# An antibody against ribosomal protein uL10

A glutamate juts out just beyond a short, glycine-rich loop on large ribosomal subunit protein uL10 from Methylococcus capsulatus. Beside it lie an alanine-rich helix and several basic side chains. Our binder for this surface is an antibody Fv with a heavy chain (HC) and a light chain (LC), each numbered sequentially. Every structure and every effect on binding here comes from computer prediction, not from the bench.

The target: MALRLDDKKAVVAEVAAVAARAHSAVAAEYRGLSVSALTQLRKEARESGVYLRVVKNTLARKAVEGTGFECMQDGLVGPLILAFSLEDPGSAARVVSAFAKTNDKLVVKLVAVGGKQYGPSELERLASLPNREQAISMLMGTMKAPIEKFVRTLAEPHAKFVRTLAAVRDQKQAA

The starting antibody: VH: EVQLQQSGAELVKPGASVKLSCTASGFTFGGYFIHWVKQRPEKGLEWIGRINLNSGKTKYDPKFQDKATITADTSSNTAYLQLSSLTSEDTAVYYCAGQEGLELAYWGQGTTLTVSS VL: DIQMTQSPASLSASVGETVTITCRASGNVYYFLAWYQQKQGKSPQLLVYNADNLADGVPSRFSGSGSGTQYSLKINSLQPEDFGSYYCQHFFGSPPTFGGGTKLEIK

Backbone model:
């Protein structure tokens, strides 16, 4: 479904709902990826509990404002795809890292966790973790985030995300 | 676990300024925003603005933009609300609130400000 | 700016009754809506986030619902501790404005 000007608020709402509850984010340049490559990336993201979206920078900056990913705003430059970890802190990094190794048009620009932005060098470190508990332990050593907070945040995002998508459909039907 | 402790009641004269404080303890990963909310006697809640404790970036309701200045000292985990050119309309309880997700999950006890001749 | 119109402004009810409080937004807030309870002389407390999720420790007799511009808080089987004021607040964009409040009084 093609996005129209009147749908920009719905895109902001969708991304904001994810950003409000996500554990981490990765932004990457995607220019030059074929439709089939992007479709495969979306499939792998979906299977790993990763929200993946091509979003215009102006909308992305609005969507992350007032969230723990507000720190990303100054790094949202050029055409980007956003990946948000919904289930554990490392999943977006794993999906994007693996895909980038075989697709040189996907170029990681930043990682965001714990209210801070990091360069692409942190991607591999986060991606290499085998499970949620190890990812939380490494992030705690880097960012001093409490373990209890990660556990609760991970449990919440899916139900809210589904309802936000329903609101977007209701908006389009009413128009 | 997250606790917000606000400064004590203030009695000030019209035309003066005042600086209210809010100290956070137990703040968690991703919860770096402190919001300020005004409640006049027998009135509802009004959002004044917020500050990101990591960056110092602020956002205000336009109607408070010339009245309020929000600052923070990250070394002490303290946010401040400065109100200038006080009038009787500024007599209120002022709450600080801590954000979780987008919502105001943690509230301070409130600071009563009385502006009186 | 999105304005929140909350109704009713006041409501009298007896223990055991079911009541509903509503908020109408001047524009779509996409489930970015919270409900707060404020008991006399106390700070507000978060009851509901994302329109329909109960905050920790909130009894199941509370429920939130709605979409688009229309949202509601329902309180089943009122208890004595439920009397006080209730506020909605939206979080879609800035400023995140509050509704005017509803004072729930014992009949």
């Amino acid at each position: 479904m093609a996005l129209r000007l009147d749908d920009k608020k719905a895109v902001v709402a969708e991304v904001a709902a994810v950003a409000a509850r996500a554990h981490s984010a990765v932004a990457a340049e995607y220019r030059g990826l074929s439709v089939s490559a992007l479709t495969q990336l979306r499939k792998e993201a979906r299977e790993s509990g990763v929200y993946l979206r091509v979003v215009k920078n102006t909308l992305a900056r609005k969507a992350v404002e007032g969230t723990g990913f507000e720190c990303m705003q100054d790094g949202l430059v050029g055409p980007l795809i956003l990946a948000f970890s919904l289930e554990d802190p490392g999943s977006a990094a794993r999906v994007v890292s693996a895909f980038a190794k075989t697709n040189d048009k996907l170029v990681v620009k930043l990682v965001a966790v714990g209210g801070k932005q990091y360069g692409p060098s942190e991607l591999e470190r986060l991606a290499s973790l085998p499970n949620r508990e190890q990812a939380i332990s490494m992030l705690m050593g880097t960012m001093k985030a409490p373990i209890e907070k990660f556990v609760r945040t991970l449990a919440e995002p899916h139900a809210k995300f589904v309802r936000t998508l329903a609101a977007v459909r209701d908006q389009k039907q009413a128009a | 676990e997250v606790q917000l402790q606000q400064s004590g009641a203030e009695l000030v004269k019209p035309g003066a300024s005042v600086k209210l404080s809010c100290t956070a303890s137990g703040f968690t990963f991703g919860g770096y925003f402190i919001h300020w909310v005004k409640q006049r006697p027998e009135k509802g809640l009004e959002w004044i603005g917020r500050i990101n404790l990591n960056s110092g970036k602020t956002k205000y309701d336009p109607k408070f933009q010339d009245k309020a200045t929000i600052t923070a000292d990250t070394s002490s985990n303290t946010a401040y609300l400065q109100l200038s050119s006080l009038t009787s309309e500024d007599t209120a309880v002022y709450y600080c609130a801590g954000q979780e997700g987008l919502e105001l999950a943690y509230w301070g006890q409130g600071t009563t400000l009385t502006v009186s001749s | 700016d999105i304005q929140m119109t909350q109704s009713p402004a006041s409501l009298s009810a007896s223990v055991g009754e079911t009541v509903t409080i509503t908020c109408r937004a001047s524009g779509n807030v996409y489930y970015f809506l919270a409900w707060y309870q404020q008991k006399q002389g106390k700070s507000p407390q978060l009851l509901v986030y994302n329109a329909d999720n109960l905050a920790d420790g909130v009894p199941s007799r509370f429920s939130g619902s709605g979409s688009g511009t229309q949202y509601s808080l329902k309180i089943n089987s009122l208890q004595p501790e439920d009397f006080g004021s209730y506020y909605c607040q939206h979080f879609f964009g800035s400023p995140p404005t509050f509704g005017g409040g509803t004072k729930l009084e014992i009949k």

Residues marked HC or LC are the antibody's, and all others are the target's. Each design is built on the current lead and compared with it, beginning with the starting antibody.

## The glutamate and the alanine-rich helix

What happens with N to R at HC position 52 and G to D at HC position 101? Binding is predicted to weaken sharply. HC N52, in the second heavy-chain loop, hydrogen-bonds to our glutamate, E70, while HC G101 only grazes A20 and R21. Both replacements offer complementary charges, yet the design finds no reliable placement. Opposite charges help only if the side chains fit, and these may not.

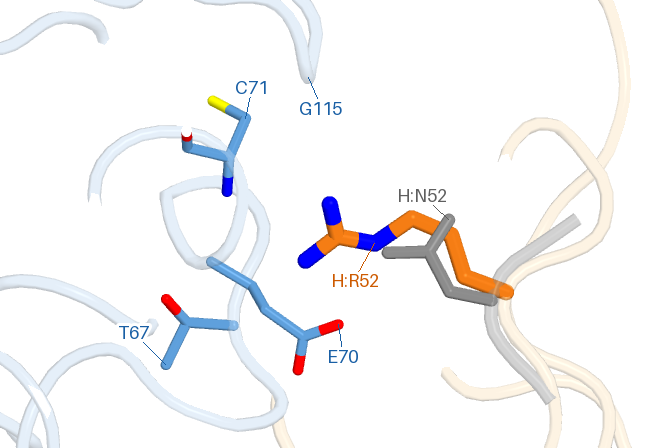
N to R at HC position 52, overlaid on the lead's pose near T67, E70 and G115, with the old side chain gray, the new one orange and target residues blue. Dashes in these pictures mark polar contacts in a single prediction; the description keeps to bonds found in a majority of the models.

How about N to R at HC position 54 with Y to T at LC position 30? The prediction is for much weaker binding. HC N54 merely brushes G115, but LC Y30, in the first light-chain loop, lies against K9, A10 and A13. Small alanines leave room for a flat ring on a helix, and threonine probably cannot cover that patch. With no dependable pose, though, the arginine remains a suspect too.

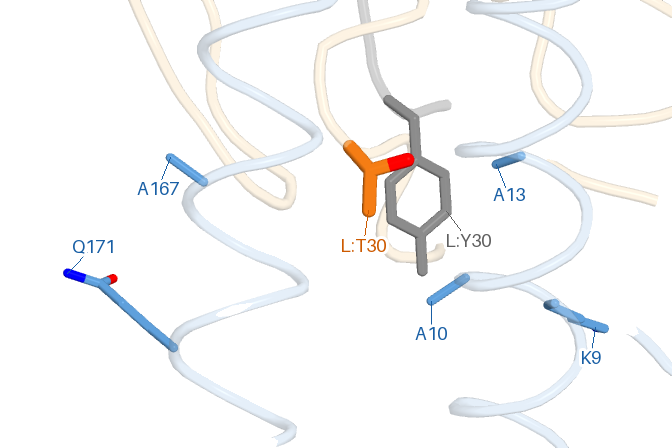
Y to T at LC position 30, beside K9, A10 and A13.

Suppose we make Y to I at HC position 32 and N to G at HC position 52? This pair is also predicted to weaken binding greatly. In the lead, HC Y32 rests on G115, where the lack of a side chain exposes the backbone. Branched isoleucine is a poor copy of a ring, and glycine has no amide to offer E70. Either could explain why the complex becomes uncertain.

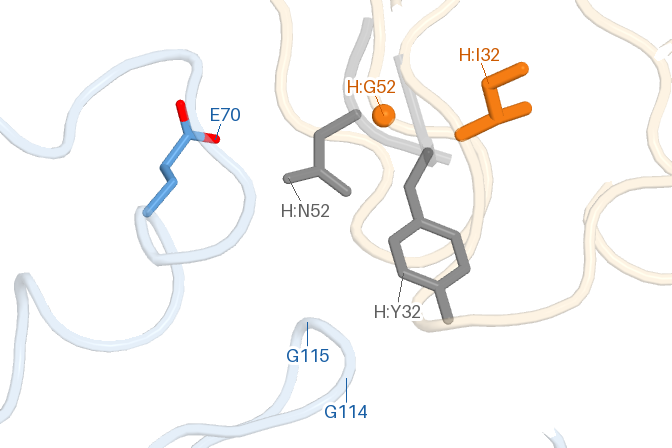
Y to I at HC position 32 and N to G at HC position 52, overlaid on the lead's pose near E70, G114 and G115.

## The light-chain loops

What follows from N to Y at LC position 50 and F to A at LC position 92? Predicted binding weakens by a wide margin. LC N50 skims R21 and K160, and the tyrosine merely skims A17 instead. LC F92 covers K9 and A13, whereas alanine makes no lasting contact. The antibody also shifts, parting HC T28 from K149 and breaking the salt bridge from HC E100 to R152. Light-chain replacements can thus disturb heavy-chain contacts.

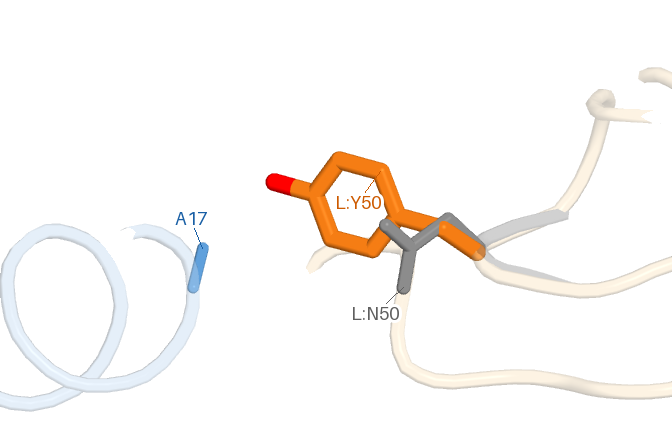
N to Y at LC position 50 near A17, with the earlier binder overlaid on the new pose.

And N to T at HC position 54 together with F to Y at LC position 92? The design is predicted to weaken binding severely, and it has no trustworthy pose. Tyrosine keeps the ring but adds a hydroxyl, which might be awkward against A13 and the hydrocarbon stem of K9. The threonine could instead be unsettling its own loop. The old contacts do not decide between these ideas.

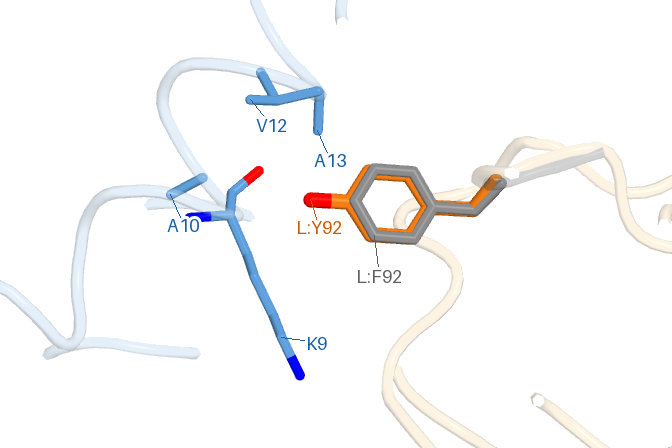
F to Y at LC position 92, overlaid on the lead's pose near K9, V12 and A13.

What do F to N at HC position 33 and Y to Q at LC position 30 do? They bring a steep weakening of predicted binding. HC F33 spreads across G66, T67 and E70, much as LC Y30 spreads across the helix. Both rings become polar amides, and no convincing arrangement emerges, plausibly because broad contact surfaces vanish from both chains at once.

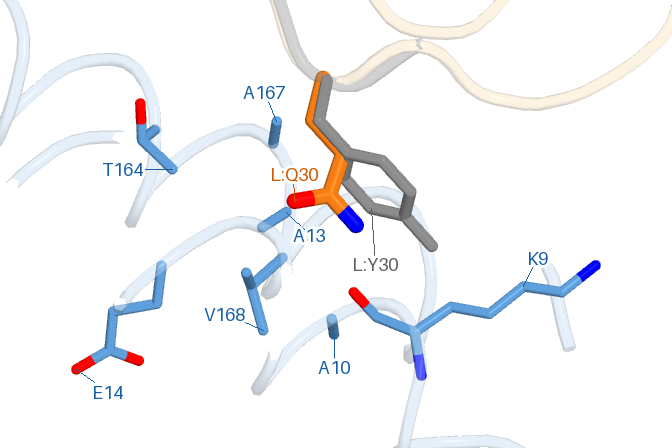
Y to Q at LC position 30, overlaid on the lead's pose near K9, A10 and A13.

Now take Y to Q at LC position 30 with Y to N at LC position 31: where does that leave us? Far weaker binding is predicted. The glutamine keeps A13 but gives up K9 and A10, and the asparagine loses the light touch LC Y31 had on T164. As the antibody moves, HC T28 leaves K149, HC F29 leaves F150, and HC E100 leaves R152. The smaller footprint may no longer hold the Fv at its original angle.

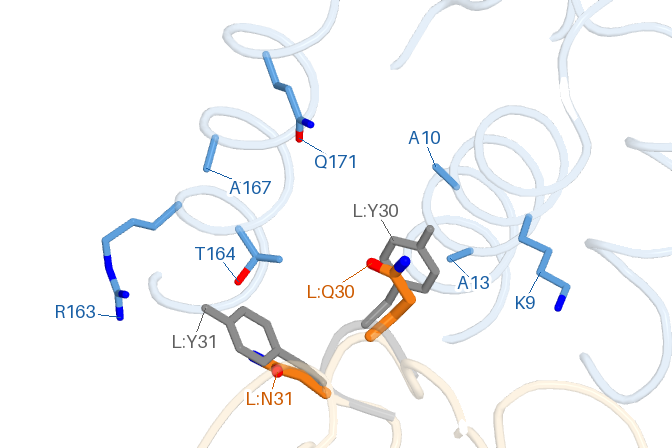
Y to Q at LC position 30 and Y to N at LC position 31, with K9, A10, A13 and T164.

## The surface around E70

What comes of R to L at HC position 50 and N to D at HC position 52? Together they are predicted to weaken binding drastically. HC R50 sits loosely by E65, G66 and E70, so the pair removes a positive charge and adds a negative one beside an acidic patch. Repulsion is a reasonable guess. The antibody adopts a different pose, with the leucine against L139 and M140 and the aspartate without a steady partner.

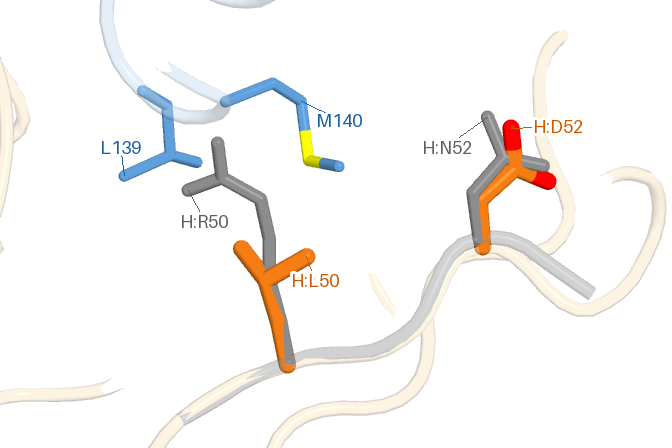
R to L at HC position 50 and N to D at HC position 52 near L139 and M140, with the earlier binder overlaid on the new pose.

How does the antibody take F to I at HC position 33 and D to L at LC position 56? Again binding is predicted to weaken heavily, and the placement is unreliable. LC D56 has no regular target contact in this lead, so suspicion leans toward the loss of HC F33. Isoleucine is hydrophobic too, but the backbone around G66 and T67 may need a flat partner.

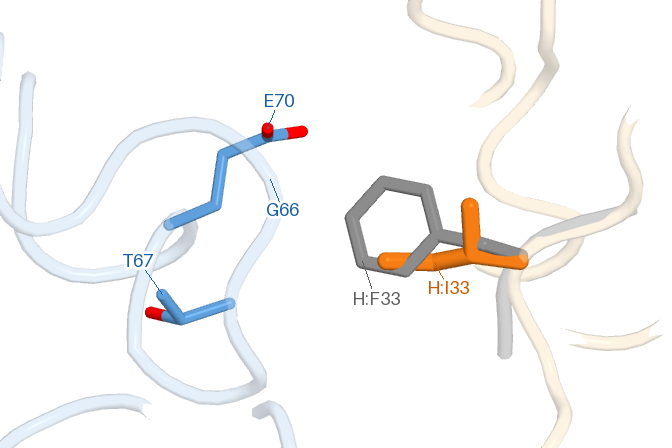
F to I at HC position 33, overlaid on the lead's pose near G66, T67 and E70.

## The first heavy-chain loop and its surroundings

What about T to W at HC position 28 and D to E at LC position 52? This design is predicted to strengthen binding, and it becomes the current lead. HC T28 leans on K149, but the tryptophan has no persistent contact, and neither acid at LC position 52 has one. The pose shifts, so the benefit may be indirect. The contacts do not explain it or single out either replacement.

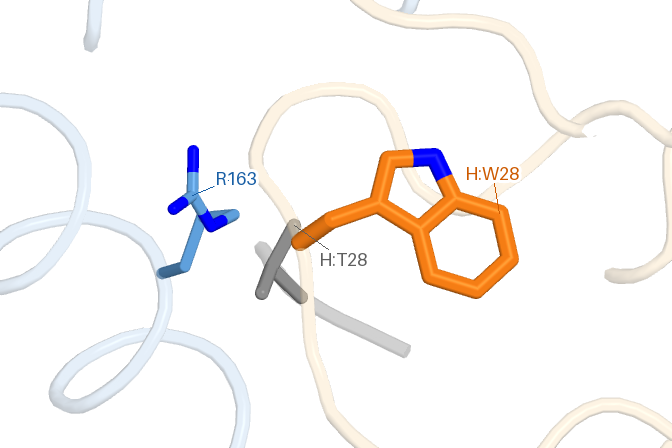
T to W at HC position 28 near R163, with the earlier binder overlaid on the new pose.

With those two carried forward, what do we get from F to L at HC position 27 and N to H at HC position 54? Binding is predicted to weaken, though less than in the earlier losses. Neither residue at HC position 27 holds the target steadily. HC N54 grazes G114 and G115, and the histidine grazes G114 and K116. The antibody shifts, but such faint contacts offer no clear cause.

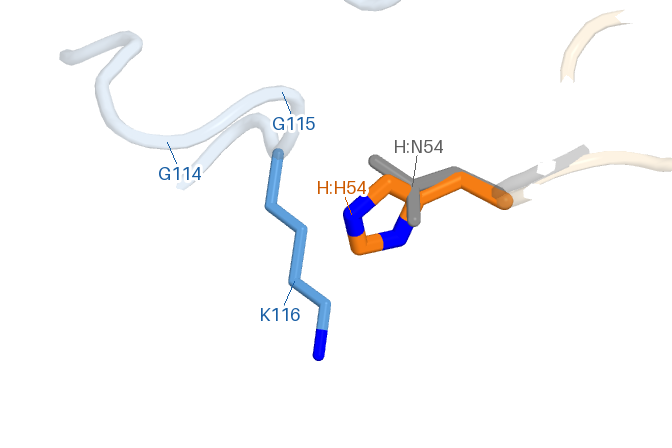
N to H at HC position 54, beside G114, G115 and K116.

Where do F to R at HC position 33 and Y to L at LC position 30 take us? They are predicted to weaken binding a great deal. In principle arginine could pair with E70 and leucine could cover A10 and A13, yet no credible pose results. Ring shape seems to matter beyond charge or greasiness at one or both positions.

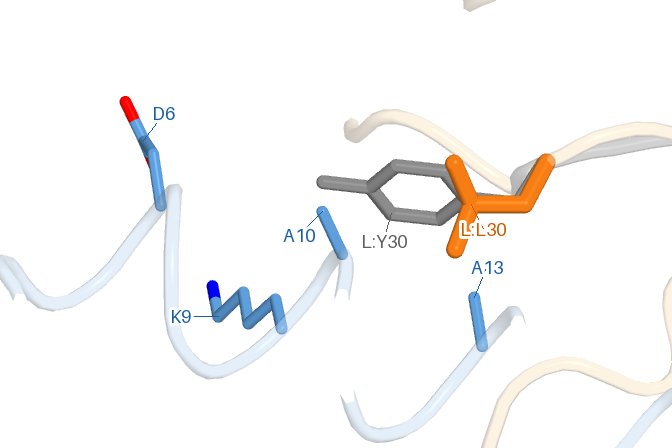
Y to L at LC position 30, overlaid on the lead's pose near K9, A10 and A13.

## The acidic patch and the helix face

What is the effect of N to H at HC position 52 and K to D at HC position 59? Predicted binding becomes much weaker, with no settled complex. HC K59 forms a salt bridge with E65, so an aspartate there would face a like charge. Histidine can donate a hydrogen bond, but its bulkier ring may not meet E70 as HC N52 does.

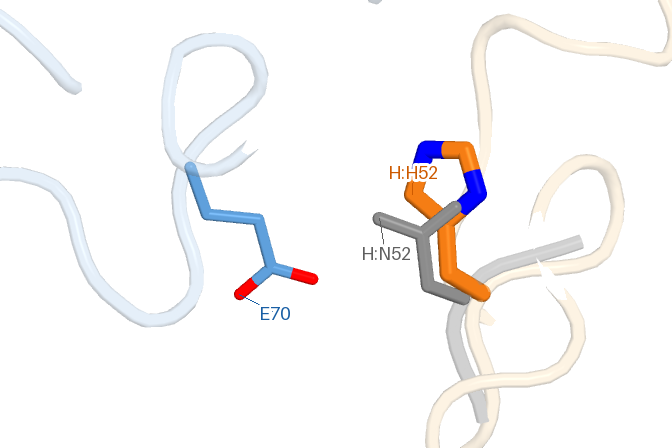
N to H at HC position 52, overlaid on the lead's pose near E70.

And if we choose N to T at HC position 52 and Y to E at LC position 30? A large weakening of binding is predicted, and the docking is again doubtful. Threonine may be too short to reach E70. Glutamate might attract K9, but it would put a charge over A10 and A13, which offer it no polar side chain.

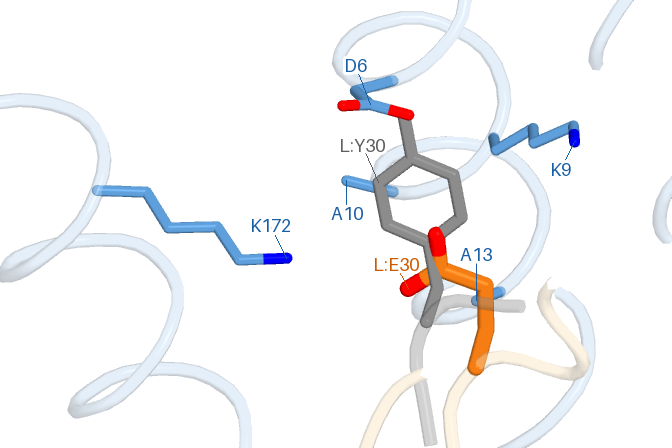
Y to E at LC position 30, with D6, K9, A10 and A13.

How do Y to F at HC position 32 and Y to G at LC position 30 fare? The pair is predicted to weaken binding substantially. In the current lead, HC Y32 lies over G114 and G115 and hydrogen-bonds to the G114 backbone. The phenylalanine, lacking the hydroxyl, keeps no stable contact in the shifted pose. The glycine abandons K9, A10 and A13 and only brushes Q171. Both losses probably contribute.

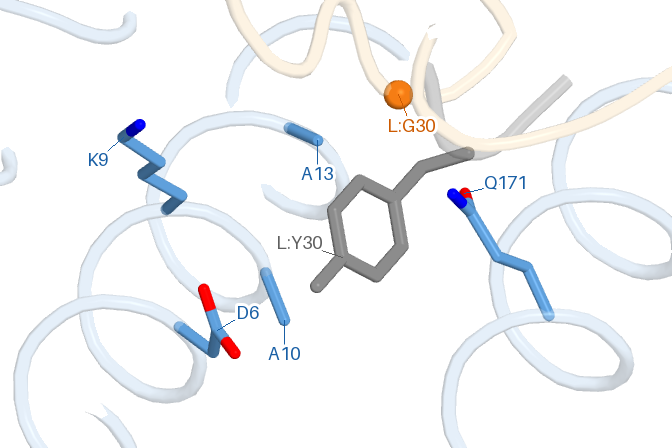
Y to G at LC position 30, with K9, A10, A13 and Q171.

## The region around R21

What happens with F to Y at HC position 29 and F to Y at LC position 91? These replacements are predicted to strengthen binding, and both are kept. In the lead, HC F29 only skims H23 and V162. The tyrosine settles against R21 and T153 and hydrogen-bonds to the A22 backbone, while a shift in pose brings HC Y32 onto G68. Neither ring at LC position 91 makes steady target contact. HC Y29 is the likelier contributor, though it is never tested alone.

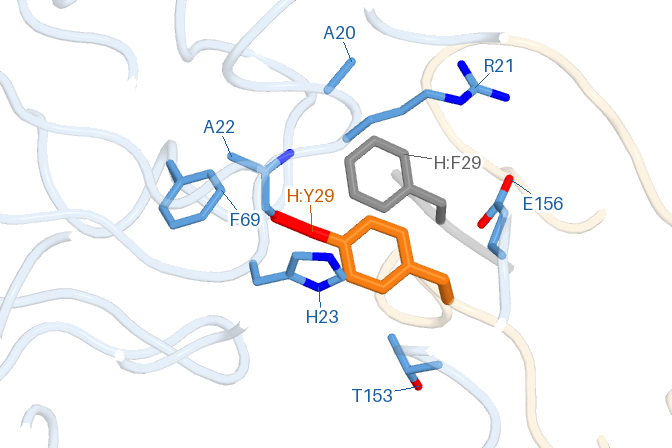
F to Y at HC position 29, among R21, A22, H23 and T153.

## What uL10 asks of a binder

That design is the best overall, with a confidently modelled interface and far stronger predicted binding than the start. It carries HC W28, HC Y29, LC E52 and LC Y91.

Its sequence: VH: EVQLQQSGAELVKPGASVKLSCTASGFWYGGYFIHWVKQRPEKGLEWIGRINLNSGKTKYDPKFQDKATITADTSSNTAYLQLSSLTSEDTAVYYCAGQEGLELAYWGQGTTLTVSS VL: DIQMTQSPASLSASVGETVTITCRASGNVYYFLAWYQQKQGKSPQLLVYNAENLADGVPSRFSGSGSGTQYSLKINSLQPEDFGSYYCQHYFGSPPTFGGGTKLEIK

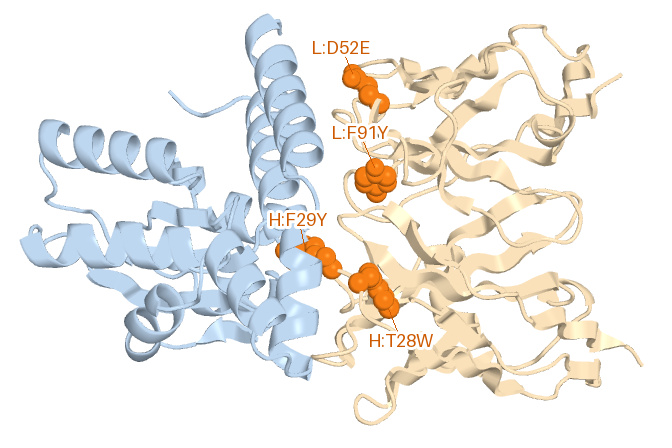
The final complex, with the target pale blue, the binder pale orange and side chains that differ from the start as orange spheres.

Because replacements always come in pairs, any rule for a single position is an inference. The predictions favor flat rings over small residues and exposed backbone: LC Y30, LC F32 and LC F92 along the helix from K9 to A17, and HC F33 over G66 and T67. They favor tyrosine where it can also hydrogen-bond to backbone, as HC Y29 does at A22 and HC Y32 now does at G115.

Around the acidic patch, they favor keeping the small amide of HC N52 at E70 and the positive charge of HC K59 at E65. The best model also pairs basic target residues with acids, R21 with HC E103 and K160 with LC D56, while LC N50 and LC N53 hydrogen-bond to T164. HC E100 ends up near the like charge of E156, a possible weak spot that remains untested.

The predictions argue against trading the central rings for small, branched or charged side chains, against replacing HC N52, and against adding acids opposite E65 and E70. They favor leaving that core intact, with the modelled gains coming from residues that initially hold the target loosely, peripherally or not at all.